A binder for this site on an asparagine--oxo-acid transaminase from Bacteroidota must fit a chemically mixed surface of helices, strands and loops. Nonpolar side chains lie among charged groups and backbone atoms that can form hydrogen bonds. Covering the former releases ordered water, while covering the latter costs energy unless the binder supplies a partner.

Target sequence: MQVAFQRRKNLVVELARQIPGFKVSEPQGAFYLFPDASYYIGKSYGDRKIENSGDLAMYLLEVGHVACVGGGAFGAPNCIRLSYATSDENLKKAYERIKDALAKLK

Starting design, a 70-residue minibinder: NFLIKYMKKSVLVSYLPEFEEEGFTEKDFTVKGFKKNRKRVVKVFMKVGGFSEKDAKELFKQFLRLLEKQ

Backbone model:
């Protein structure tokens, strides 16, 4: 359990750092990653404008089909929370979906 | 049912067996069903998604917004 969890932590940091515009710090513990996504705040997909991390989280849910949480409720309004308590295969698919969905923002 | 079809097309499909284990049927995947069963939905999000309770409650709100747009 703990060995597999540490390996997934390393995997998600690697995957998240491949996403253009994300600022990723090494997690200090805990089972989530909290990248700064400020690069995408203010961008749009058609009529849909991303005004905060909550809007970004909804966009990723609706368009990317990936569950994540905006950081506004936790005092970090430019960050999103990404869990890594799932399989390596699902993590890779989720991060590809995030990357593709974010690429549509202009 | 919109939410079930939506989840089946994504990595979120892994949530469906756990919803079933918690007693959810197709009729429960609606705004009213989720509101009536908030604690159990939050429990599924924590167990399958690895979210803290605070994060899972926030995710519940996001899913309600998703359902309300339908």
């Amino acid at each position: 359990m703990q060995v597999a969890f540490q390996r997934r932590k390393n995997l998600v940091v690697e995957l998240a750092r491949q996403i253009p515009g994300f600022k990723v710090s090494e997690p200090q513990g805990a089972f989530y990653l909290f990248p700064d996504a400020s690069y995408y705040i203010g961008k749009s997909y058609g009529d849909r404008k991303i005004e905060n991390s909550g809007d970004l989280a909804m966009y990723l849910l609706e368009v990317g089909h990936v569950a994540c949480v905006g950081g506004g409720a936790f005092g970090a309004p430019n960050c999103i929370r990404l869990s890594y308590a799932t399989s390596d295969e699902n993590l890779k698919k989720a991060y590809e979906r995030i990357k593709d969905a974010l690429a549509k923002l202009k | 049912n919109f939410l079930i079809k939506y989840m089946k097309k994504s990595v979120l499909v892994s949530y469906l067996p756990e919803f079933e284990e918690e007693g959810f049927t197709e009729k429960d995947f609606t705004v009213k069903g989720f509101k009536k069963n908030r604690k159990r939905v939050v429990k599924v999000f924590m167990k399958v998604g690895g979210f803290s309770e605070k994060d899972a409650k926030e995710l519940f709100k996001q899913f309600l917004r998703l359902l309300e747009k339908q």

All structures here are computer models, and every effect on binding is predicted from them rather than measured.

## Design 1: Q62R

The binder's Gln62, in helix 4, rests against the target's Met58 and hydrogen-bonds to the backbone of its Cys68. Following Q62R, the complex is predicted to be much less stable. No reliable binding arrangement emerges, perhaps because a long, charged side chain is hard to accommodate here. The starting design remains the best so far.

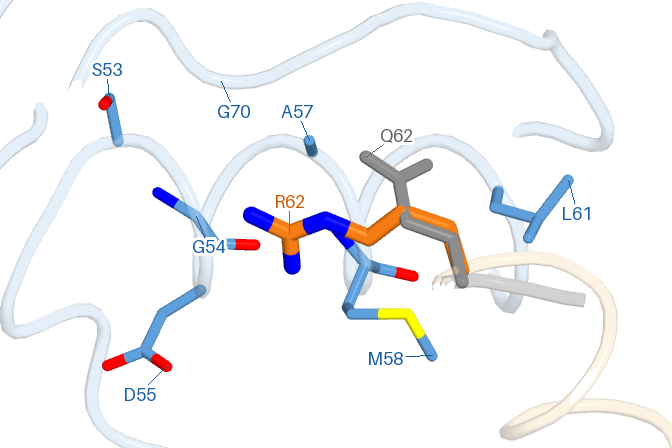
Q62R laid onto the earlier design's pose, with the old side chain gray, the new one orange, and target residues including Met58 and Leu61 blue. In every panel, a dashed line is a polar contact in that particular model; the text counts only contacts that most of the models share.

## Design 2: F51L and L59F

The binder's loop residue Phe51 touches the target's Ala67, Val69 and Ser83, while Leu59 in helix 4 also meets Ala67. Predicted affinity after F51L and L59F is sharply reduced, and the binder cannot be placed with confidence. Exchanging ring and branched chain preserves hydrophobicity but may spoil the fit at either position.

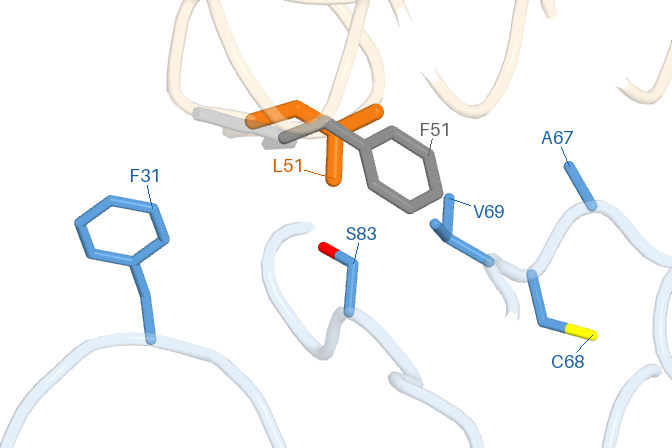
F51L laid onto the earlier design's pose, near the target's Ala67, Val69 and Ser83.

## Design 3: Y6F

Here Y6F is examined. Tyr6, in the binder's first helix, lies against the target's Leu61 and His65 and hydrogen-bonds to the Leu61 backbone. Modelled binding is enhanced by the mutation.

Phe6 gives up that bond, but adds contact with the target's Glu62 and a backbone hydrogen bond to His65. The binder's Lys9 now touches His65, while its Ser10 bonds to the His65 backbone and reaches the target's Arg97. Removing the hydroxyl may let this whole segment settle more closely. Y6F is carried forward.

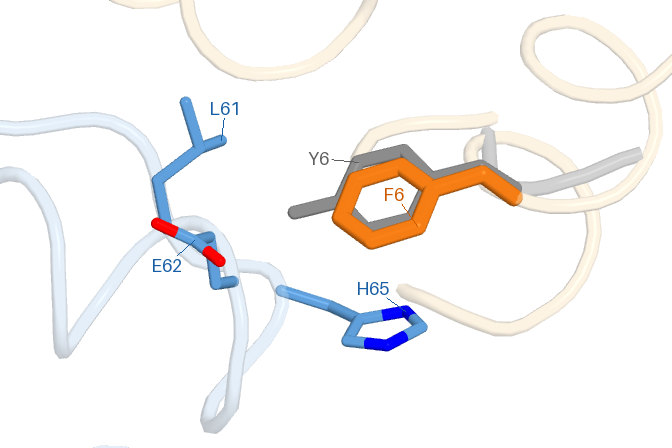
Y6F beside the target's Leu61, Glu62 and His65.

## Design 4: F6E and Q62N

F6E replaces the binder's ring against the target's Leu61, Glu62 and His65, and Q62N shortens the side chain that bonds to the target's Cys68 backbone. Taken together, they are predicted to disfavor binding. Glu6 only grazes His65, and Asn62 keeps its contact with the target's Met58 but loses the hydrogen bond. Either loss could matter.

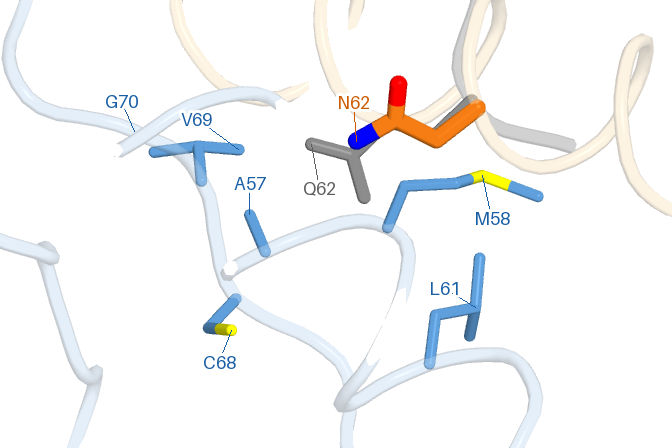
Q62N near the target's Met58, Leu61 and Cys68.

## Design 5: V11I and L59S

The binder's Val11, in helix 2, contacts the target's Asn90 and Lys93, and its Leu59 covers the target's Ala67. As a result of V11I and L59S, computed affinity decreases steeply, with no dependable model of the complex. Serine may leave a nonpolar patch uncovered, although crowding by isoleucine is also possible.

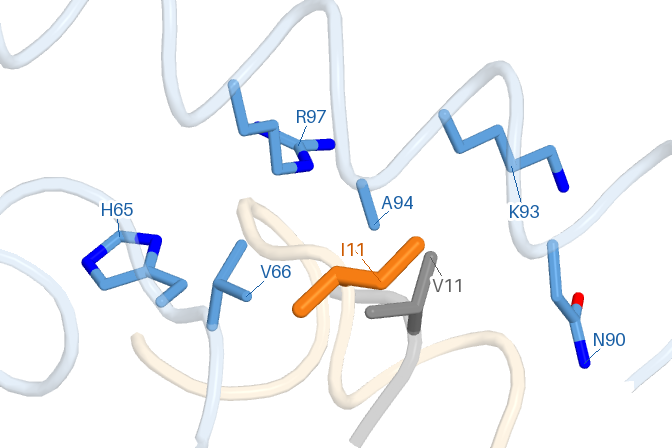
V11I near the target's Asn90, Lys93, Ala94 and Arg97.

## Design 6: F6M

F6M puts a flexible chain in place of the binder's ring at the target's Leu61, Glu62 and His65. For this binder, it is predicted to be roughly binding-neutral. Met6 touches only His65, and the contacts that the binder's Lys9 and Ser10 gained in design 3 disappear. These losses evidently need not be costly. Phe6 is retained.

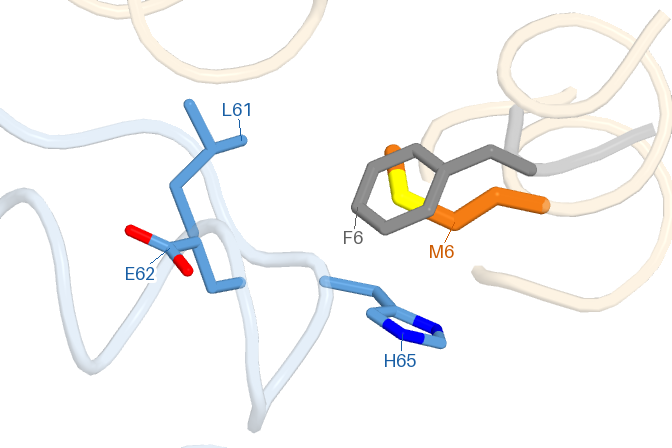
F6M beside the target's Leu61, Glu62 and His65.

## Design 7: S52N

The binder's loop residue Ser52 hydrogen-bonds through its backbone to the target's Tyr32. Following S52N, the modelled complex is about equally stable. Asn52 lacks that bond and merely brushes the target's Arg81, suggesting that this position contributes little. Serine stays.

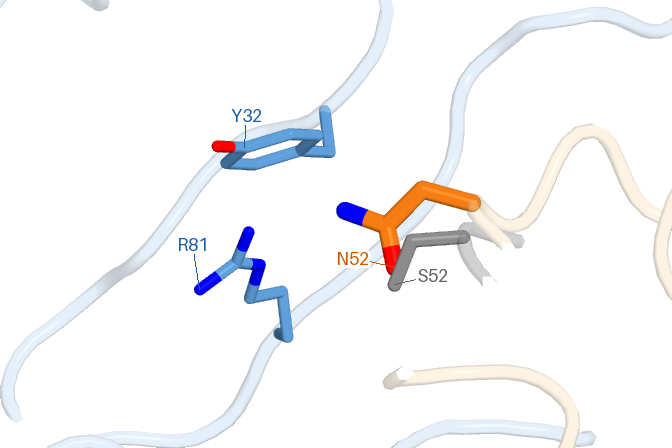
S52N near the target's Tyr32 and Arg81.

## Design 8: R65K

The binder's Arg65, in helix 4, leans on the target's Met58. Predicted affinity after R65K is essentially unchanged. Lysine makes the same contact, probably because both side chains offer a long hydrocarbon stem. The mutation is not kept.

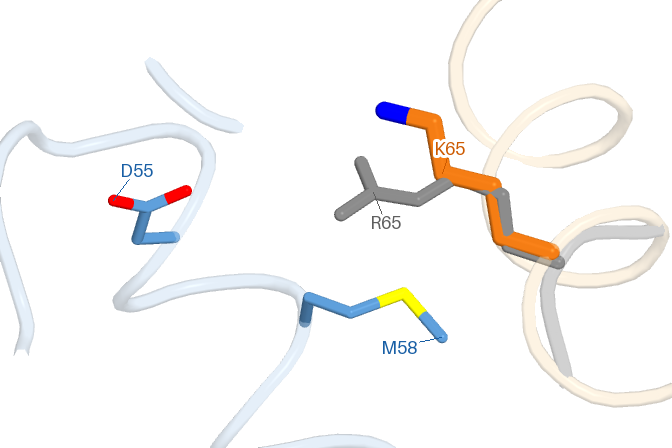
R65K near the target's Asp55 and Met58.

## Design 9: F6V and L12T

Here F6V and L12T are examined. The binder's Phe6 spans the target's Leu61, Glu62 and His65, and Leu12 in helix 2 also touches His65. Computed binding is greatly diminished.

Val6 reaches only Leu61, while Thr12 makes a backbone hydrogen bond to the target's Asn90. Both have left His65, as has the binder's Ser10. Uncovering this histidine may outweigh the contacts gained elsewhere.

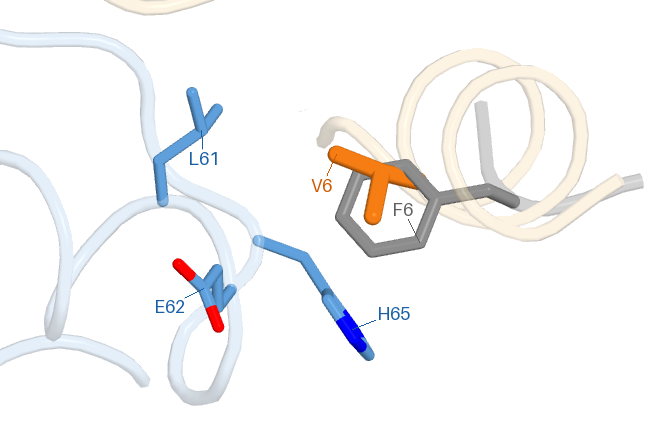
F6V beside the target's Leu61, Glu62 and His65.

## Design 10: K54E

The binder's Lys54, in helix 4, touches the target's Phe74 and hydrogen-bonds to its Ala73 backbone. Taken on its own, K54E appears binding-neutral in the prediction and is not adopted. Glu54 loses the bond but still meets Phe74, so the sign of the charge seems unimportant.

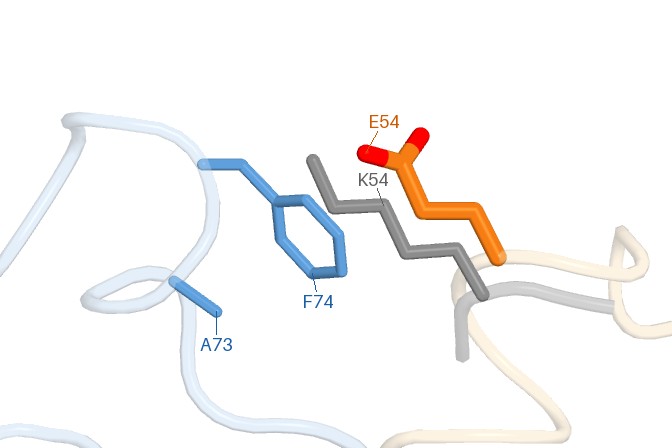
K54E beside the target's Ala73 and Phe74.

## Design 11: F51I

The binder's Phe51 lies across the target's Ala67, Cys68, Val69 and Ser83. As a result of F51I, predicted affinity roughly holds. Ile51 meets the target's Tyr32 instead, and the binder's Lys54 and Glu58 gain contact with the target's Ala73, which may compensate. Phe51 stays, although a ring is apparently not essential.

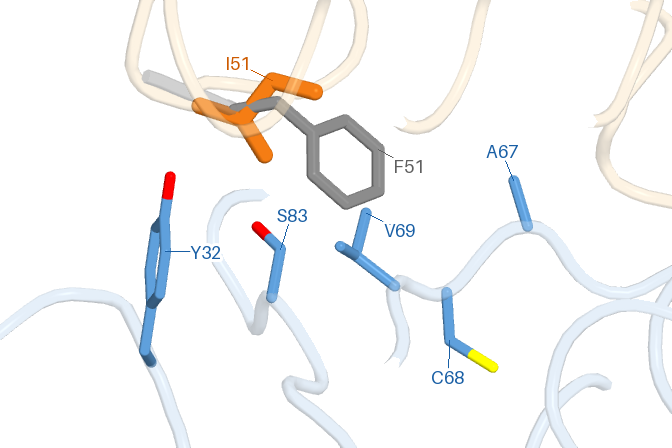
F51I among the target's Tyr32, Ala67, Val69 and Ser83.

## Design 12: Y15H and G50E

The binder's Tyr15, in helix 2, skims the target's Ala67, and its loop residue Gly50 lightly touches the target's Phe31, Tyr32, Ser83 and Ala85. For this binder, Y15H with G50E is predicted to hinder binding.

His15 finds no lasting partner, while Glu50 contacts Ala85 and makes a backbone hydrogen bond to Tyr32. Elsewhere, hydrogen bonds from the binder's Phe6 and Ser10 to the target's His65 vanish. Either mutation may have shifted the binder.

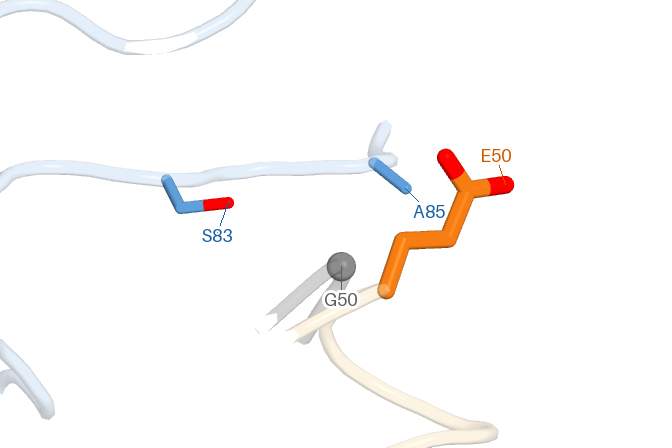
G50E near the target's Ser83 and Ala85.

## Design 13: K54A

K54A trims the binder's lysine that reaches the target's Ala73 backbone and Phe74. Following this mutation, the complex is expected to be about as stable as before. Alanine still touches Phe74, suggesting that a methyl group suffices. The best design so far keeps Lys54.

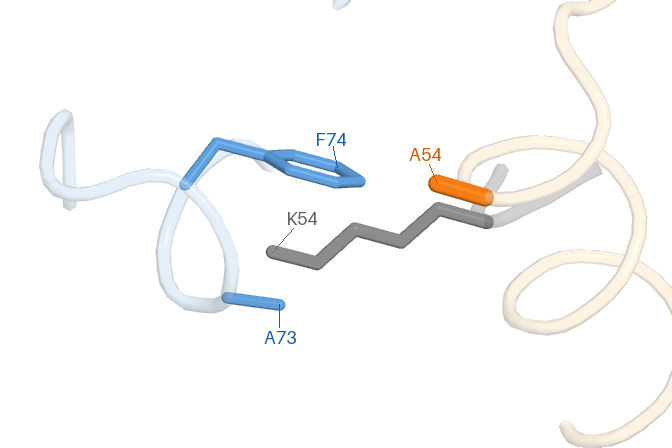
K54A beside the target's Ala73 and Phe74.

## Design 14: F6W

F6W enlarges the binder's ring against the target's Leu61, Glu62 and His65. Predicted affinity after this mutation is reduced. Trp6 touches Leu61 and hydrogen-bonds to His65, but the binder's Lys9 and Ser10 lose contacts. Because F6M sheds those same contacts without penalty, the bulk of the indole is a likelier cause.

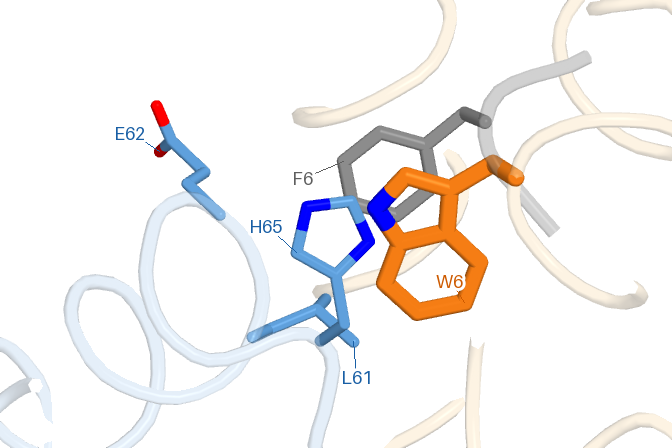
F6W beside the target's Leu61, Glu62 and His65.

## Design 15: D55F and Q62M

Here D55F and Q62M, both in the binder's helix 4, are examined. Asp55 touches the target's Phe74 and forms a salt bridge with its Arg81, while Gln62 meets the target's Met58 and Cys68 backbone. Predicted binding is enhanced.

Phe55 nestles among the target's Phe34, Val69, Phe74 and Arg81, and Met62 among its Ala57, Met58, Leu61, Cys68 and Val69. The binder's Gly49 and Gly50 gain backbone hydrogen bonds to the target's Tyr84 and Arg81, respectively. Broader nonpolar burial probably repays the lost polar bonds, though neither mutation can be credited separately. Both are carried forward.

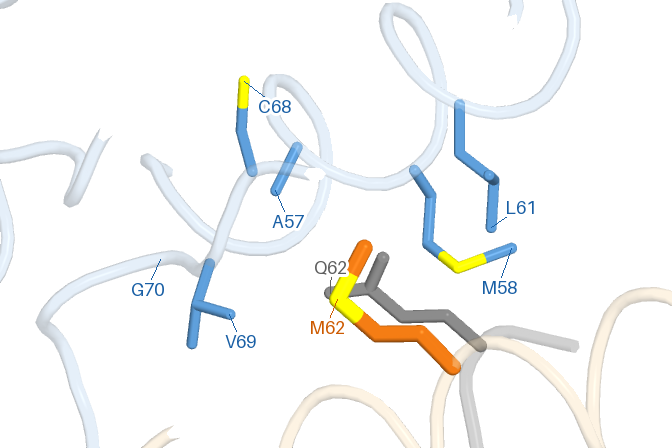
Q62M among the target's Ala57, Met58, Leu61, Cys68 and Val69.

## Design 16: F6L, L12F and L66F

The binder's Phe6 and Leu12 share the target's His65, while Phe6 and Leu66, in helix 4, share the target's Leu61 and Glu62. Taken together, F6L, L12F and L66F are predicted to disfavor binding strongly. No trustworthy complex emerges. The new rings may cause crowding, but the individual effects are unknown.

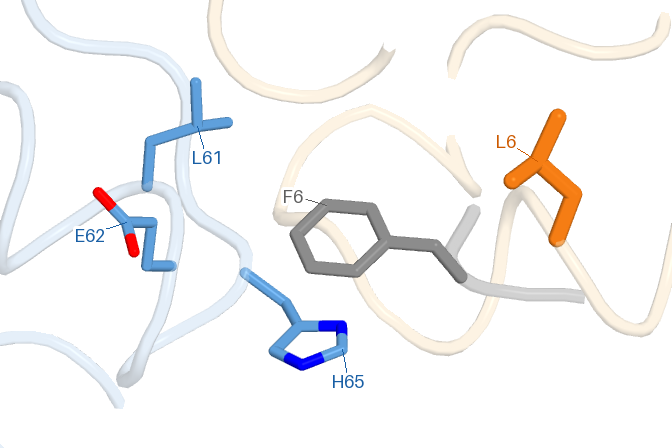
F6L laid onto the earlier design's pose, beside the target's Leu61, Glu62 and His65.

## Design 17: K9D, S14A and K54A

The binder's Lys9, in helix 1, touches the target's His65 and makes a backbone hydrogen bond to its Arg97. Ser14, in helix 2, grazes the target's Thr86 and Asn90, and Lys54 meets its Phe74. As a result of K9D, S14A and K54A, computed affinity increases.

Asp9 trades the Arg97 bond for one to His65, while both alanines keep the previous contacts. A short carboxylate is a plausible partner for histidine, and K54A alone was neutral earlier, but nothing isolates the effect of K9D. All three are carried forward.

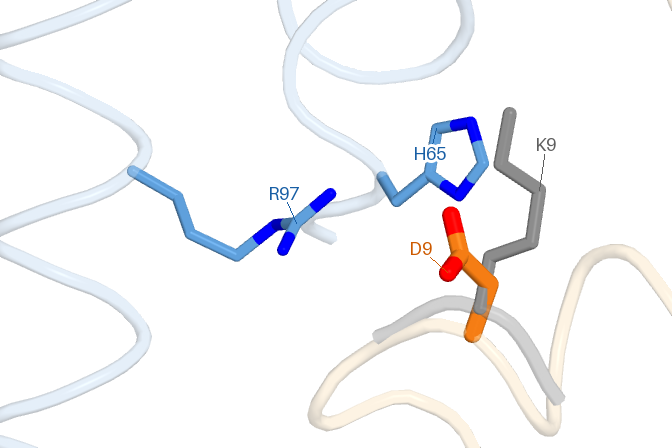
K9D near the target's His65 and Arg97.

## Design 18: F6Y

F6Y restores the hydroxyl to the binder's ring at the target's Leu61, Glu62 and His65. For this binder, it is predicted to hinder binding severely. Tyr6 hydrogen-bonds to the Leu61 and Glu62 backbone, yet the bonds from the binder's residues 6 and 10 to His65 are lost. Consistent with design 3, satisfying the hydroxyl may hold this segment in a poorer position.

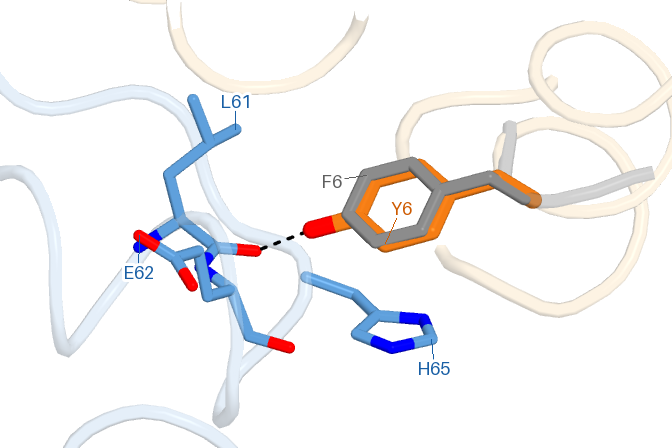
F6Y beside the target's Leu61, Glu62 and His65.

## Design 19: F51E and A54V

The binder's Phe51 now touches the target's Val69, Arg81 and Ser83, and its Ala54 touches the target's Phe74. Following F51E and A54V, the modelled complex is far less stable. Val54 keeps its contact, but Glu51 finds no steady partner, and the binder's Gly49 loses its backbone bond to Ser83. Position 54 tolerates other changes, so the charge at 51 is the likelier cause, though it is not tested alone.

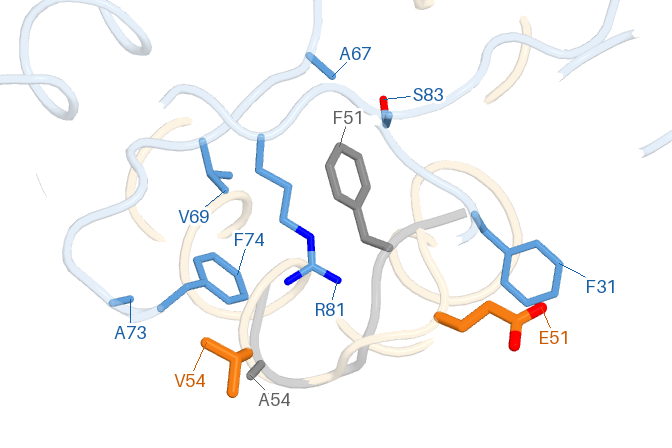
F51E and A54V near the target's Val69, Phe74, Arg81 and Ser83.

## What the predictions favor

Design 17 is the best overall, combining Y6F, K9D, S14A, K54A, D55F and Q62M. It is predicted to bind far better than the starting design, with a confidently modelled interface.

Final sequence: NFLIKFMKDSVLVAYLPEFEEEGFTEKDFTVKGFKKNRKRVVKVFMKVGGFSEAFAKELFKMFLRLLEKQ

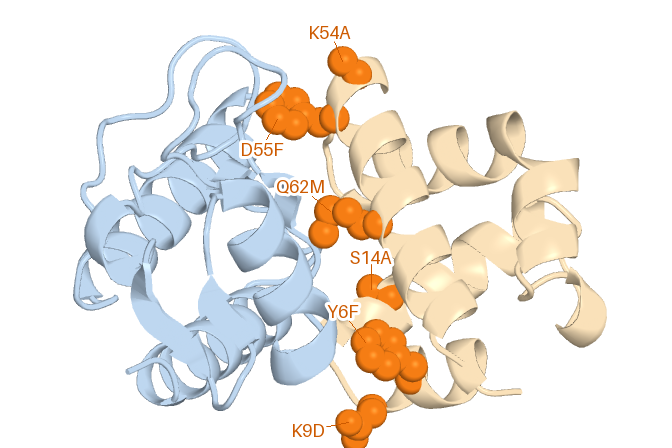
The whole final complex, with the target pale blue, the binder pale orange, and side chains that differ from the start as orange spheres.

The predictions favor a nonpolar face on the binder's helix 4, with Phe55, Leu59 and Met62 surrounding the target's Val69 and reaching toward its Phe74, Ala67 and Met58. In the preceding loop, position 51 suits phenylalanine or isoleucine, while Gly49 and Gly50 supply backbone hydrogen bonds.

The target's His65 is the other focus. It is best served by the binder's Phe6 and Leu12 as nonpolar cover, with Asp9 and Ser10 as hydrogen-bond partners. Methionine is tolerated at position 6, and binder positions 52, 54 and 65 accept the substitutions tried singly.

The predictions argue against tyrosine or tryptophan at binder position 6 and arginine at 62. Combined mutations also caution, less certainly, against charge at 6 or 51 and against replacing Leu12 or Leu59. Above all, they favor well-fitted nonpolar side chains, even where these displace a hydrogen bond or salt bridge.